Client: The target is a thioredoxin family protein from Microbacteriaceae: MRVEILHIEDCANWEEAALRVRTALAVTGHEDATIIITTLRTQEDAARVAFAGSPTITVDGQDLFPTDGGTTDLACRIYFTPSGLAGLPTVGQLTEAIGHRRIGGARVGGATS

The starting design is a 71-residue minibinder: GSRYFKNLARAFSRAAEQLGLSREEYEEALEGFFENLPDSEKEDLEDPDERREFRQDFEDFYDEYQRERNQ

Computed backbone of the complex, before any changes:
Amino acid sequence: MRVEILHIEDCANWEEAALRVRTALAVTGHEDATIIITTLRTQEDAARVAFAGSPTITVDGQDLFPTDGGTTDLACRIYFTPSGLAGLPTVGQLTEAIGHRRIGGARVGGATS
Amino acid sequence: GSRYFKNLARAFSRAAEQLGLSREEYEEALEGFFENLPDSEKEDLEDPDERREFRQDFEDFYDEYQRERNQ
């Protein structure tokens, strides 16, 4: 499992994003997963990856929180969380997204209820 | 620094405008957004004057988006 945090210099919350991602990886049994921090500086940089605003968190190159594929400028990202709008997803949202994405992995319940 | 907070304000105000929030809903959402900031960012905004200026950026962008829509 390859986890990447895509960010821009003008949105300086990637360190907190990394802390939350590390927590979610530990909770989901992926404590040894590598977290890669990638700084995007141009729209061309962003076009080469699945970027949807800073920070974007990808697993194996795919956005954990996919959007409708609209074009995004180099801008901060707003997440919808249970406690309202935020600049980062919660640990709970990350944990759920990582768990669902790894169907057939260590702890995925195939039949959800 | 201040460039990050200004970029956050732009993104939040755009999202709030797209959701069609009333003024009251906007203020409630902004208060929650502020509470959701990481501790290091909250430390930067412990000064009430700095927090008020931060909120002003949010309102300025929201008003700008509303004005553009009415044109």
């Amino acid at each position: 499992m390859r986890v990447e945090i895509l960010h821009i210099e003008d949105c300086a919350n990637w360190e907190e994003a990394a802390l939350r991602v590390r927590t979610a990886l530990a909770v989901t049994g992926h404590e040894d997963a590598t977290i890669i921090i990638t700084t995007l500086r141009t729209q061309e940089d962003a076009a080469r990856v699945a970027f949807a605003g800073s920070p974007t968190i990808t697993v194996d190159g795919q956005d954990l929180f996919p959007t409708d594929g609209g074009t995004t400028d180099l801008a901060c990202r707003i997440y919808f969380t249970p406690s309202g709008l935020a600049g980062l997803p919660t640990v709970g949202q990350l944990t759920e997204a990582i768990g669902h994405r790894r169907i057939g992995g260590a702890r995925v319940g195939g039949a959800t209820s | 620094g201040s460039r990050y907070f200004k970029n956050l304000a732009r993104a939040f105000s755009r999202a709030a405008e797209q959701l069609g929030l009333s003024r009251e809903e906007y203020e409630e959402a902004l208060e929650g957004f502020f509470e959701n900031l990481p501790d290091s960012e909250k430390e930067d905004l412990e000064d009430p004057d700095e927090r008020r200026e931060f909120r002003q950026d949010f309102e300025d962008f929201y008003d700008e988006y509303q004005r553009e829509r009415n044109q």

How does it sit?

Consultant: Every structure and outcome here is computed, not measured. The binder's first two helices lie against target loops. Its Arg3 and Asn7 engage target Asp10, while Tyr4 and Leu8 meet target Cys76. Binder Ala11, Phe12, Ala15, Leu19 and Phe33 cover the target's hydrophobic patch around Ile78, Phe80 and Leu85, and binder Asn36 hydrogen-bonds to target Ser83.

Client: Binder Ala15 touches target Ile78, and Pro38, in a binder loop, touches target Glu16. Is Ala15Thr with Pro38Thr favourable for binding?

Consultant: Yes, it is predicted to be favourable, and this becomes the working design. Both threonines keep those partners. Binder Asn36 adds a hydrogen bond to target Ser83's backbone, while Leu8 eases off target Cys76 and Leu19 off target Leu85. Replacing proline may let the loop settle, though neither swap is isolated.

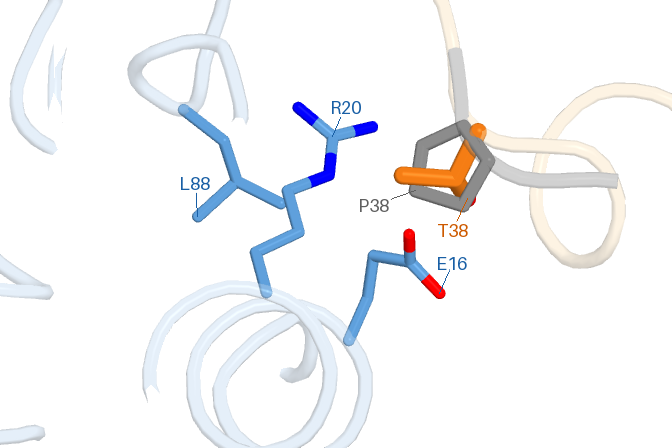
Pro38Thr, with the old side chain gray, the new one orange, and target Glu16, Arg20 and Leu88 blue. The close-ups each come from a single predicted structure, whose polar contacts are dashed; the text goes by what most predictions agree on, which may be fewer bonds.

Client: Binder Tyr4 lies against target Cys11, Ala12, Asn13 and Cys76, hydrogen-bonding to that asparagine. Binder Gly32 grazes target Ser83 and Leu85; binder Arg55 has no lasting contact. Would Tyr4Ser, Gly32Asn and Arg55Tyr gain or lose affinity?

Consultant: They are predicted to lose a great deal. Ser4 finds no stable partner and Asn32 only grazes the target, although Leu8 regains target Cys76. Losing the ring's contacts without compensation may contribute.

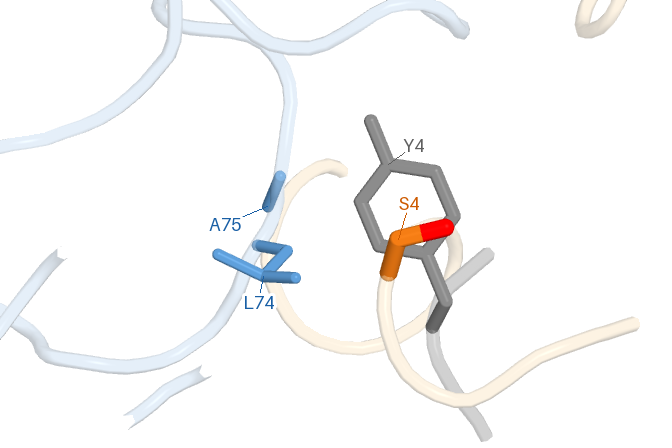
Tyr4Ser near target Leu74 and Ala75, with the old binder overlaid on the new pose.

Client: Would Ser2Asn, Thr15Ala and Thr38Pro make a stronger or weaker binder? Ser2 has no regular partner; the threonines touch target Ile78 and Glu16.

Consultant: Weaker, by prediction. Asn2 stays free, and the restored alanine and proline touch the same residues. This suggests that at least one threonine helps.

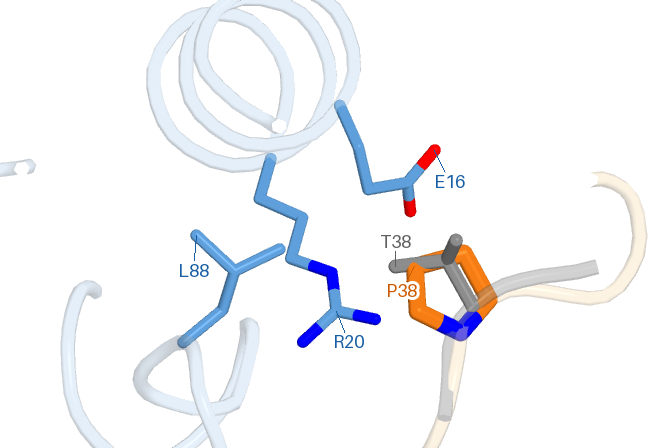
Thr38Pro beside target Glu16, Arg20 and Leu88.

Client: Do Tyr4Ala, Gln18Arg and Gln56Arg sacrifice binding strength? Only the tyrosine holds the target, around Asn13 and Cys76.

Consultant: Yes, predicted strength falls sharply. No reliable pose emerges, so new contacts are unknown. Alanine offers neither a ring nor a hydroxyl, which may matter.

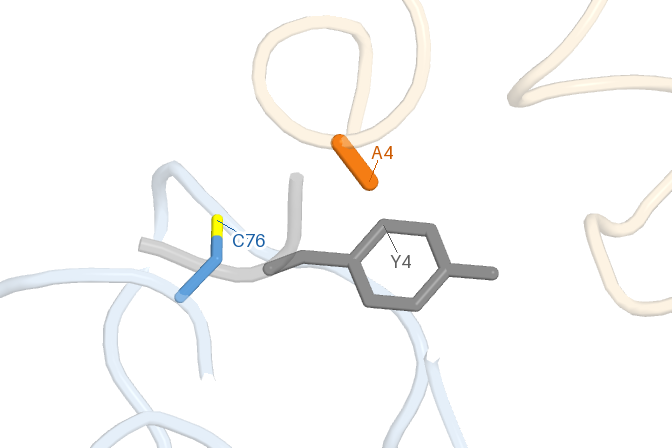
Tyr4Ala near target Cys76, with the old binder overlaid on the new pose.

Client: Binder Asn36 hydrogen-bonds to target Ser83 and Leu85 and touches target Ala86. Thr38 meets target Glu16, and Glu41 brushes target Asn13. Are Asn36Leu, Thr38Ile and Glu41Asp favourable?

Consultant: No, they are modelled as highly unfavourable. Leu36 rests against target Ser83 and Ala86 without the hydrogen bonds, while binder Ile38 and Asp41 disengage. That target loop probably prefers an amide able to pair with its backbone.

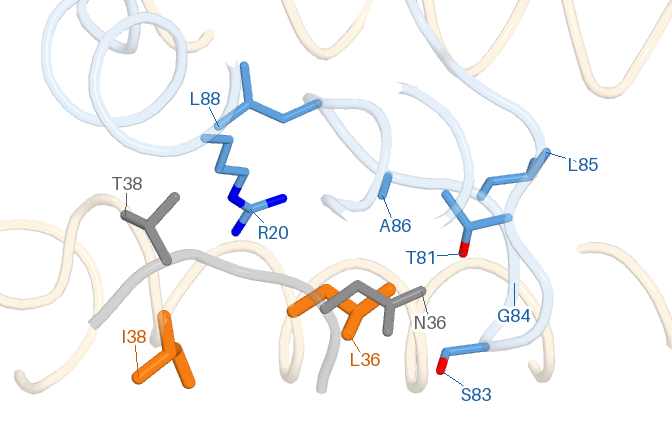
Asn36Leu and Thr38Ile among target Arg20, Ser83, Leu85 and Ala86.

Client: Assess Thr38Met with Glu41Thr, again replacing the neighbours of target Glu16 and Asn13. Is affinity likely to rise or fall?

Consultant: It is expected to fall steeply. Neither new residue holds the target, and binder Asn36 loses its bond to target Ser83's backbone. Changes here may unsettle the adjoining helix end.

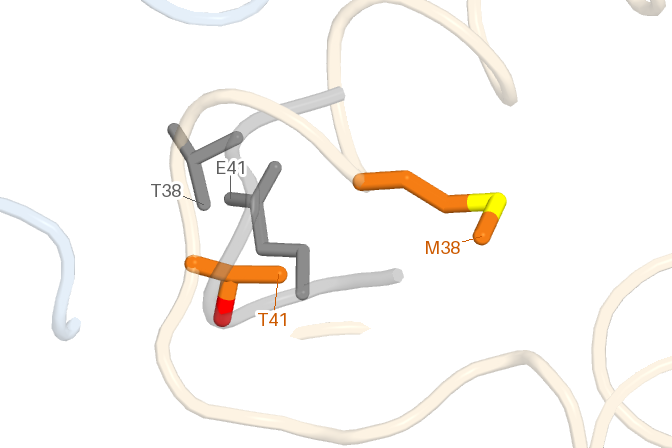
Thr38Met and Glu41Thr, with the old binder overlaid on the new pose and no target residue close enough to draw.

Client: Binder Leu8 skims target Cys76, Ile78 and Gly87; binder Phe12 presses against target Leu85. Is a candidate with Leu8Phe and Phe12Ala stronger or weaker?

Consultant: Much weaker in the predictions, with no dependable placement. A ring added at position 8 apparently cannot make up for one removed at 12.

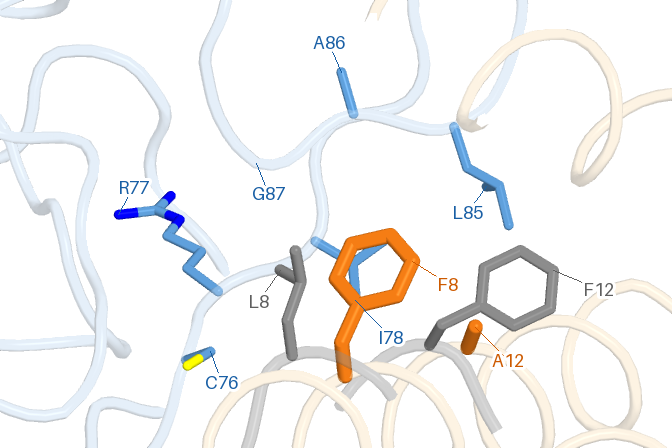
Leu8Phe and Phe12Ala near target Cys76, Ile78 and Leu85.

Client: Does Tyr4Trp with Asn7Lys sacrifice strength? The tyrosine spans target Cys11 to Asn13 and Cys76; binder Asn7 now only brushes target Asp10 and Cys76.

Consultant: Yes, computed strength drops. Lys7 forms a salt bridge with target Asp10 and a hydrogen bond to target Leu74's backbone, but Trp4 merely skims target Asp10 and Ala12. The larger ring may fit poorly enough to outweigh those gains.

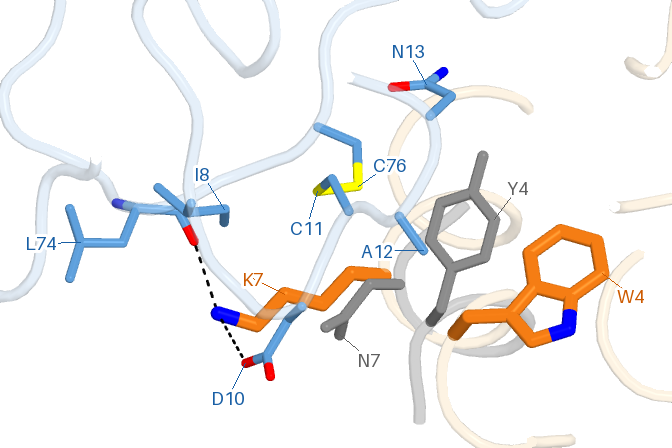
Tyr4Trp and Asn7Lys beside target Asp10, Ala12, Asn13 and Leu74.

Client: Binder Leu8 lies lightly against target Cys76, and Leu19 contacts target Phe80. Are Leu8Trp and Leu19Asn favourable?

Consultant: No, the prediction is strongly unfavourable. Trp8 settles against target Cys76 and Asn19 keeps target Phe80, but binder Tyr4 loses both target cysteines and its hydrogen bond. Tryptophan may displace it, and polar asparagine probably suits a phenyl ring less well than leucine does.

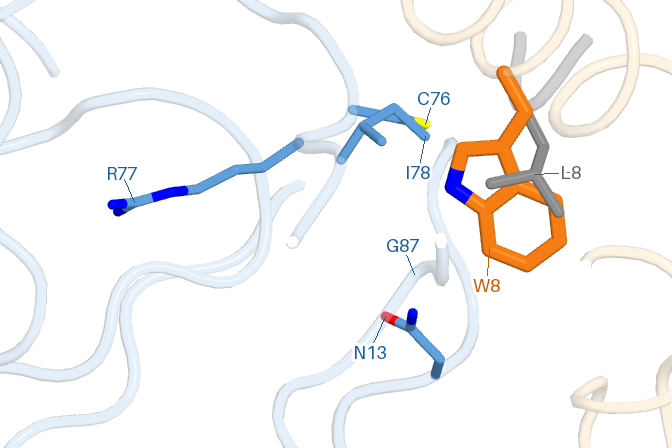
Leu8Trp near target Asn13, Cys76 and Ile78.

Client: Binder Phe12 meets target Leu85, and Thr15 meets target Ile78. Would Phe12Val with Thr15Lys gain or lose affinity?

Consultant: A loss is expected. Val12 contacts target Ile78 instead, while Lys15 lies along target Ile78 and Leu85 and forms a salt bridge with target Asp68. That charge pair may not repay the loss of aromatic bulk.

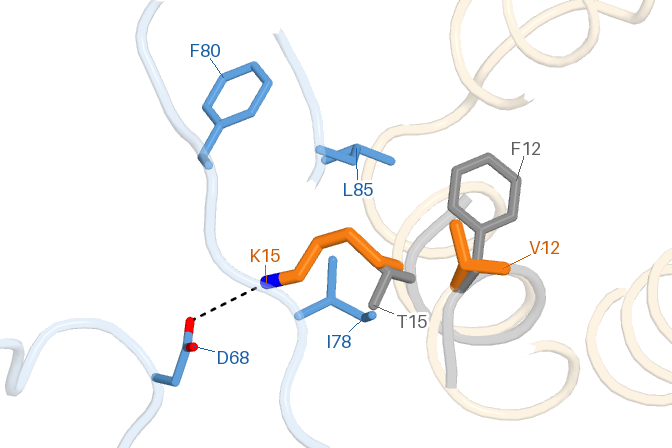
Thr15Lys and Phe12Val with target Asp68, Ile78, Phe80 and Leu85.

Client: Would you call Leu8Arg, Phe12Leu and Ala29Val stronger or weaker? Leu8 sits near target Cys76, and Phe12 leans on target Leu85, which binder Ala29 just reaches.

Consultant: Far weaker, as modelled, and the pose is too uncertain to read. A charge beside the hydrophobic patch, a missing ring or crowding by valine could each contribute.

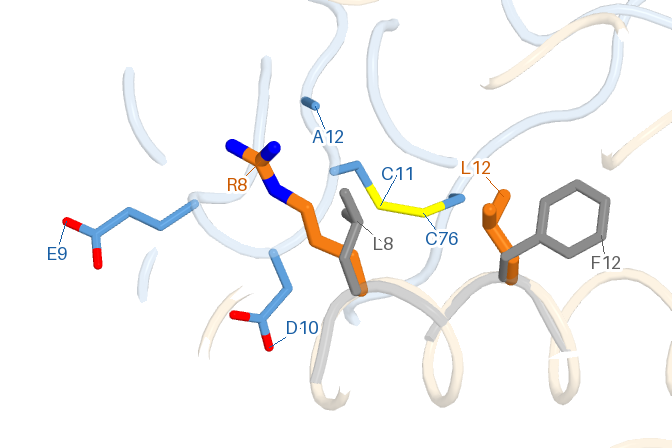
Leu8Arg and Phe12Leu near target Asp10, Cys11 and Cys76, with the old binder overlaid on the new pose.

Client: Do Gly32Asn, Glu41Ala and Glu59Tyr cost strength? The glycine grazes target Ser83 and Leu85, binder Glu41 brushes target Asn13, and binder Glu59 has no stable partner.

Consultant: Yes, the predicted cost is large. Asn32 hydrogen-bonds to target Ser83's backbone, but Asn36 loses its bond to target Leu85 and its contact with target Ala86. Binder Tyr4 also loses its hydrogen bond. The new bond seems too little compensation.

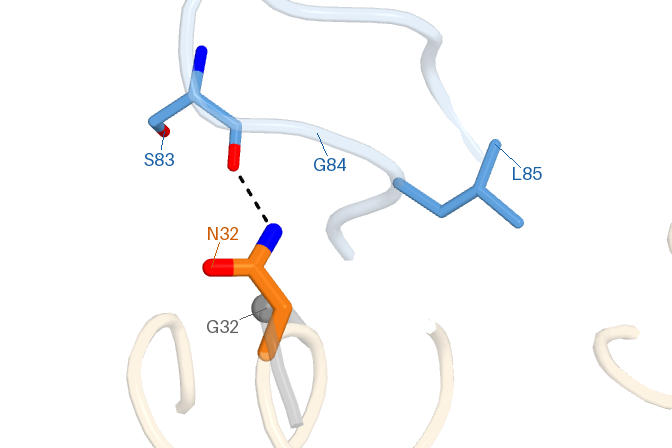
Gly32Asn beside target Ser83, Gly84 and Leu85.

Client: Are Tyr4Ser, Ala16Thr and Gly32Asn favourable? The tyrosine covers target Cys11 to Asn13 and Cys76, the alanine has no lasting contact, and the glycine skims target Ser83 and Leu85.

Consultant: Yes, they are computed to be favourable, and all three enter the working design. Ser4 hydrogen-bonds to target Ala12's backbone, Thr16 just reaches target Leu85, and Asn32 keeps glycine's light contacts. The earlier candidate with Arg55Tyr instead of Ala16Thr fared far worse, so Thr16 may help or Tyr55 may harm. The contacts hardly explain that gap.

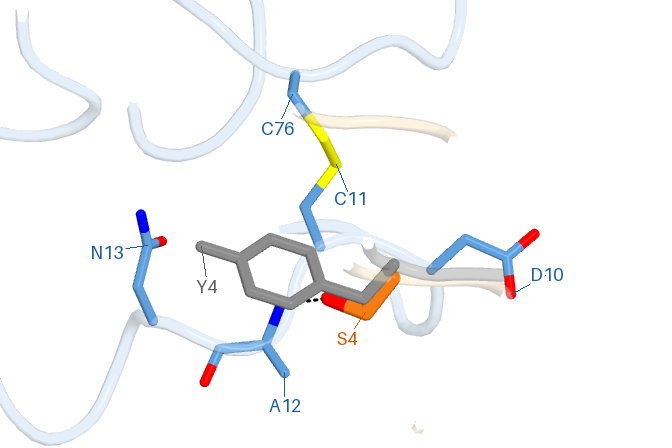
Tyr4Ser beside target Cys11, Ala12, Asn13 and Cys76.

Client: Assess Ser4Tyr, Thr15Ala and Thr38Pro for affinity. The current residues contact target Ala12, Ile78 and Glu16, respectively.

Consultant: A heavy loss is predicted. Tyrosine recovers its old contacts and the other two keep their partners, but binder Asn7 and Asn36 lose bonds to the backbone of target Asp10 and Ser83, respectively. Those bonds may matter more than the ring's coverage.

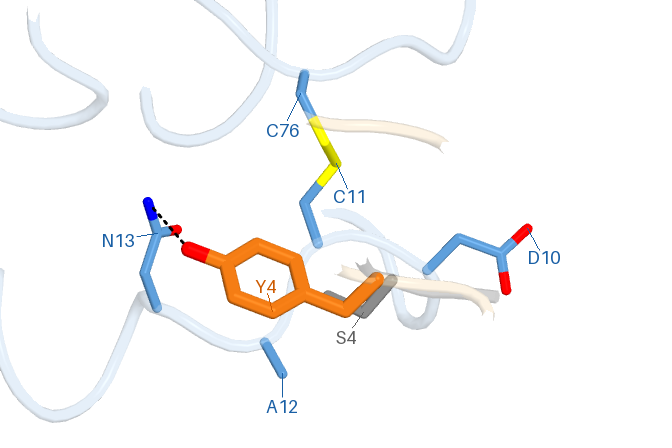
Ser4Tyr beside target Asp10, Ala12, Asn13 and Cys76.

Client: Would Gly1Ser, Phe5Leu and Thr15Leu bind more strongly or weakly? Only the threonine has a regular partner, target Ile78.

Consultant: More strongly, by prediction, and this becomes the working design. Leu15 spans target Ile78, Phe80 and Leu85, while binder Ser1 and Leu5 stay free. Ser4 also nestles against target Ala12, and Asn36 against target Ser83. Fuller hydrophobic coverage is a plausible reason, though the swaps are not separated.

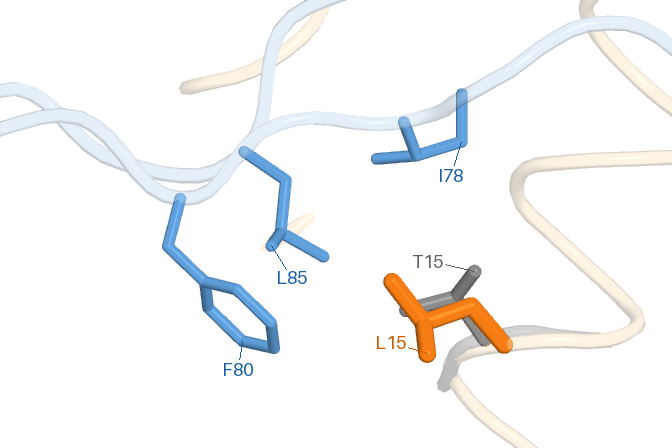
Thr15Leu with target Ile78, Phe80 and Leu85.

Client: Do Phe12Arg, Leu19Phe and Glu41Asp sacrifice strength? The old residues touch target Leu85, Phe80 and, faintly, Asn13.

Consultant: Yes, much of the predicted strength goes, and no trustworthy pose remains. Arginine may be poorly tolerated against the hydrophobic patch, but the other swaps could contribute.

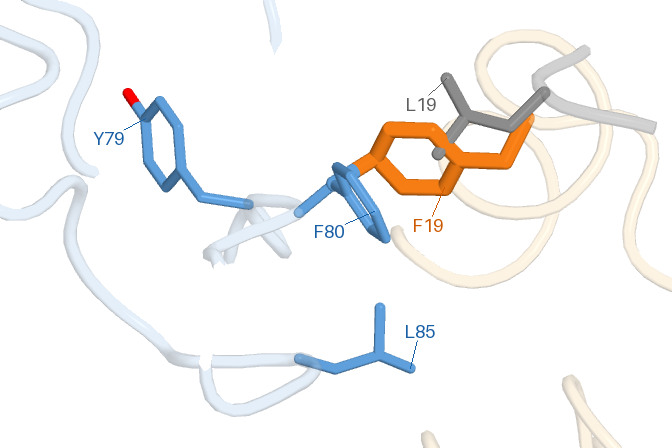
Leu19Phe near target Tyr79, Phe80 and Leu85, with the old binder overlaid on the new pose.

Client: Which design is best overall?

Consultant: The one carrying Gly1Ser, Tyr4Ser, Phe5Leu, Ala15Leu, Ala16Thr, Gly32Asn and Pro38Thr relative to the start. It is predicted to be far better, with a confidently modelled interface: SSRSLKNLARAFSRLTEQLGLSREEYEEALENFFENLTDSEKEDLEDPDERREFRQDFEDFYDEYQRERNQ

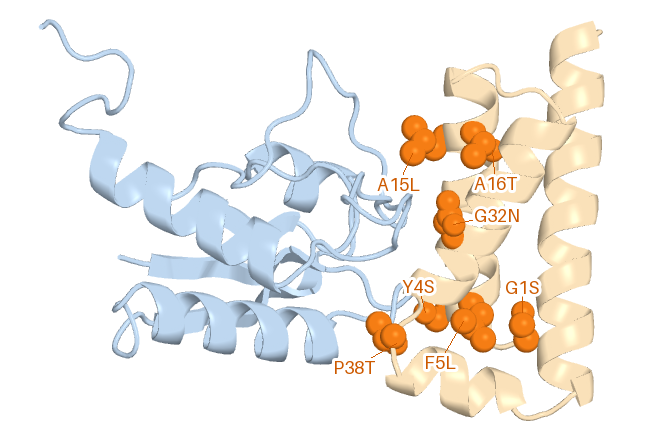
The final complex, with the target pale blue, the binder pale orange and side chains that differ from the start as orange spheres.

Client: What does this target want from a binder?

Consultant: The predictions favour hydrophobic cover over target Ile78, Phe80 and Leu85, supplied by binder Ala11, Phe12, Leu15, Leu19 and Phe33. Around it, they favour short polar side chains that bond to exposed loop backbone: Ser4 to target Ala12, Asn7 to target Asp10, and Asn36 to target Ser83 and Leu85. Binder Thr38 appears to suit the edge by target Glu16. Binder Ser4 and Asn32 depend on context, appearing in improved designs only alongside Thr16.

The predictions discourage replacing binder Phe12, Asn36 or Glu41, putting bulk or charge at position 8, or placing large hydrophobic residues at 38, although all these warnings come from combined swaps. They favour preserving the hydrophobic cover and its surrounding hydrogen bonds over trading either for a new salt bridge.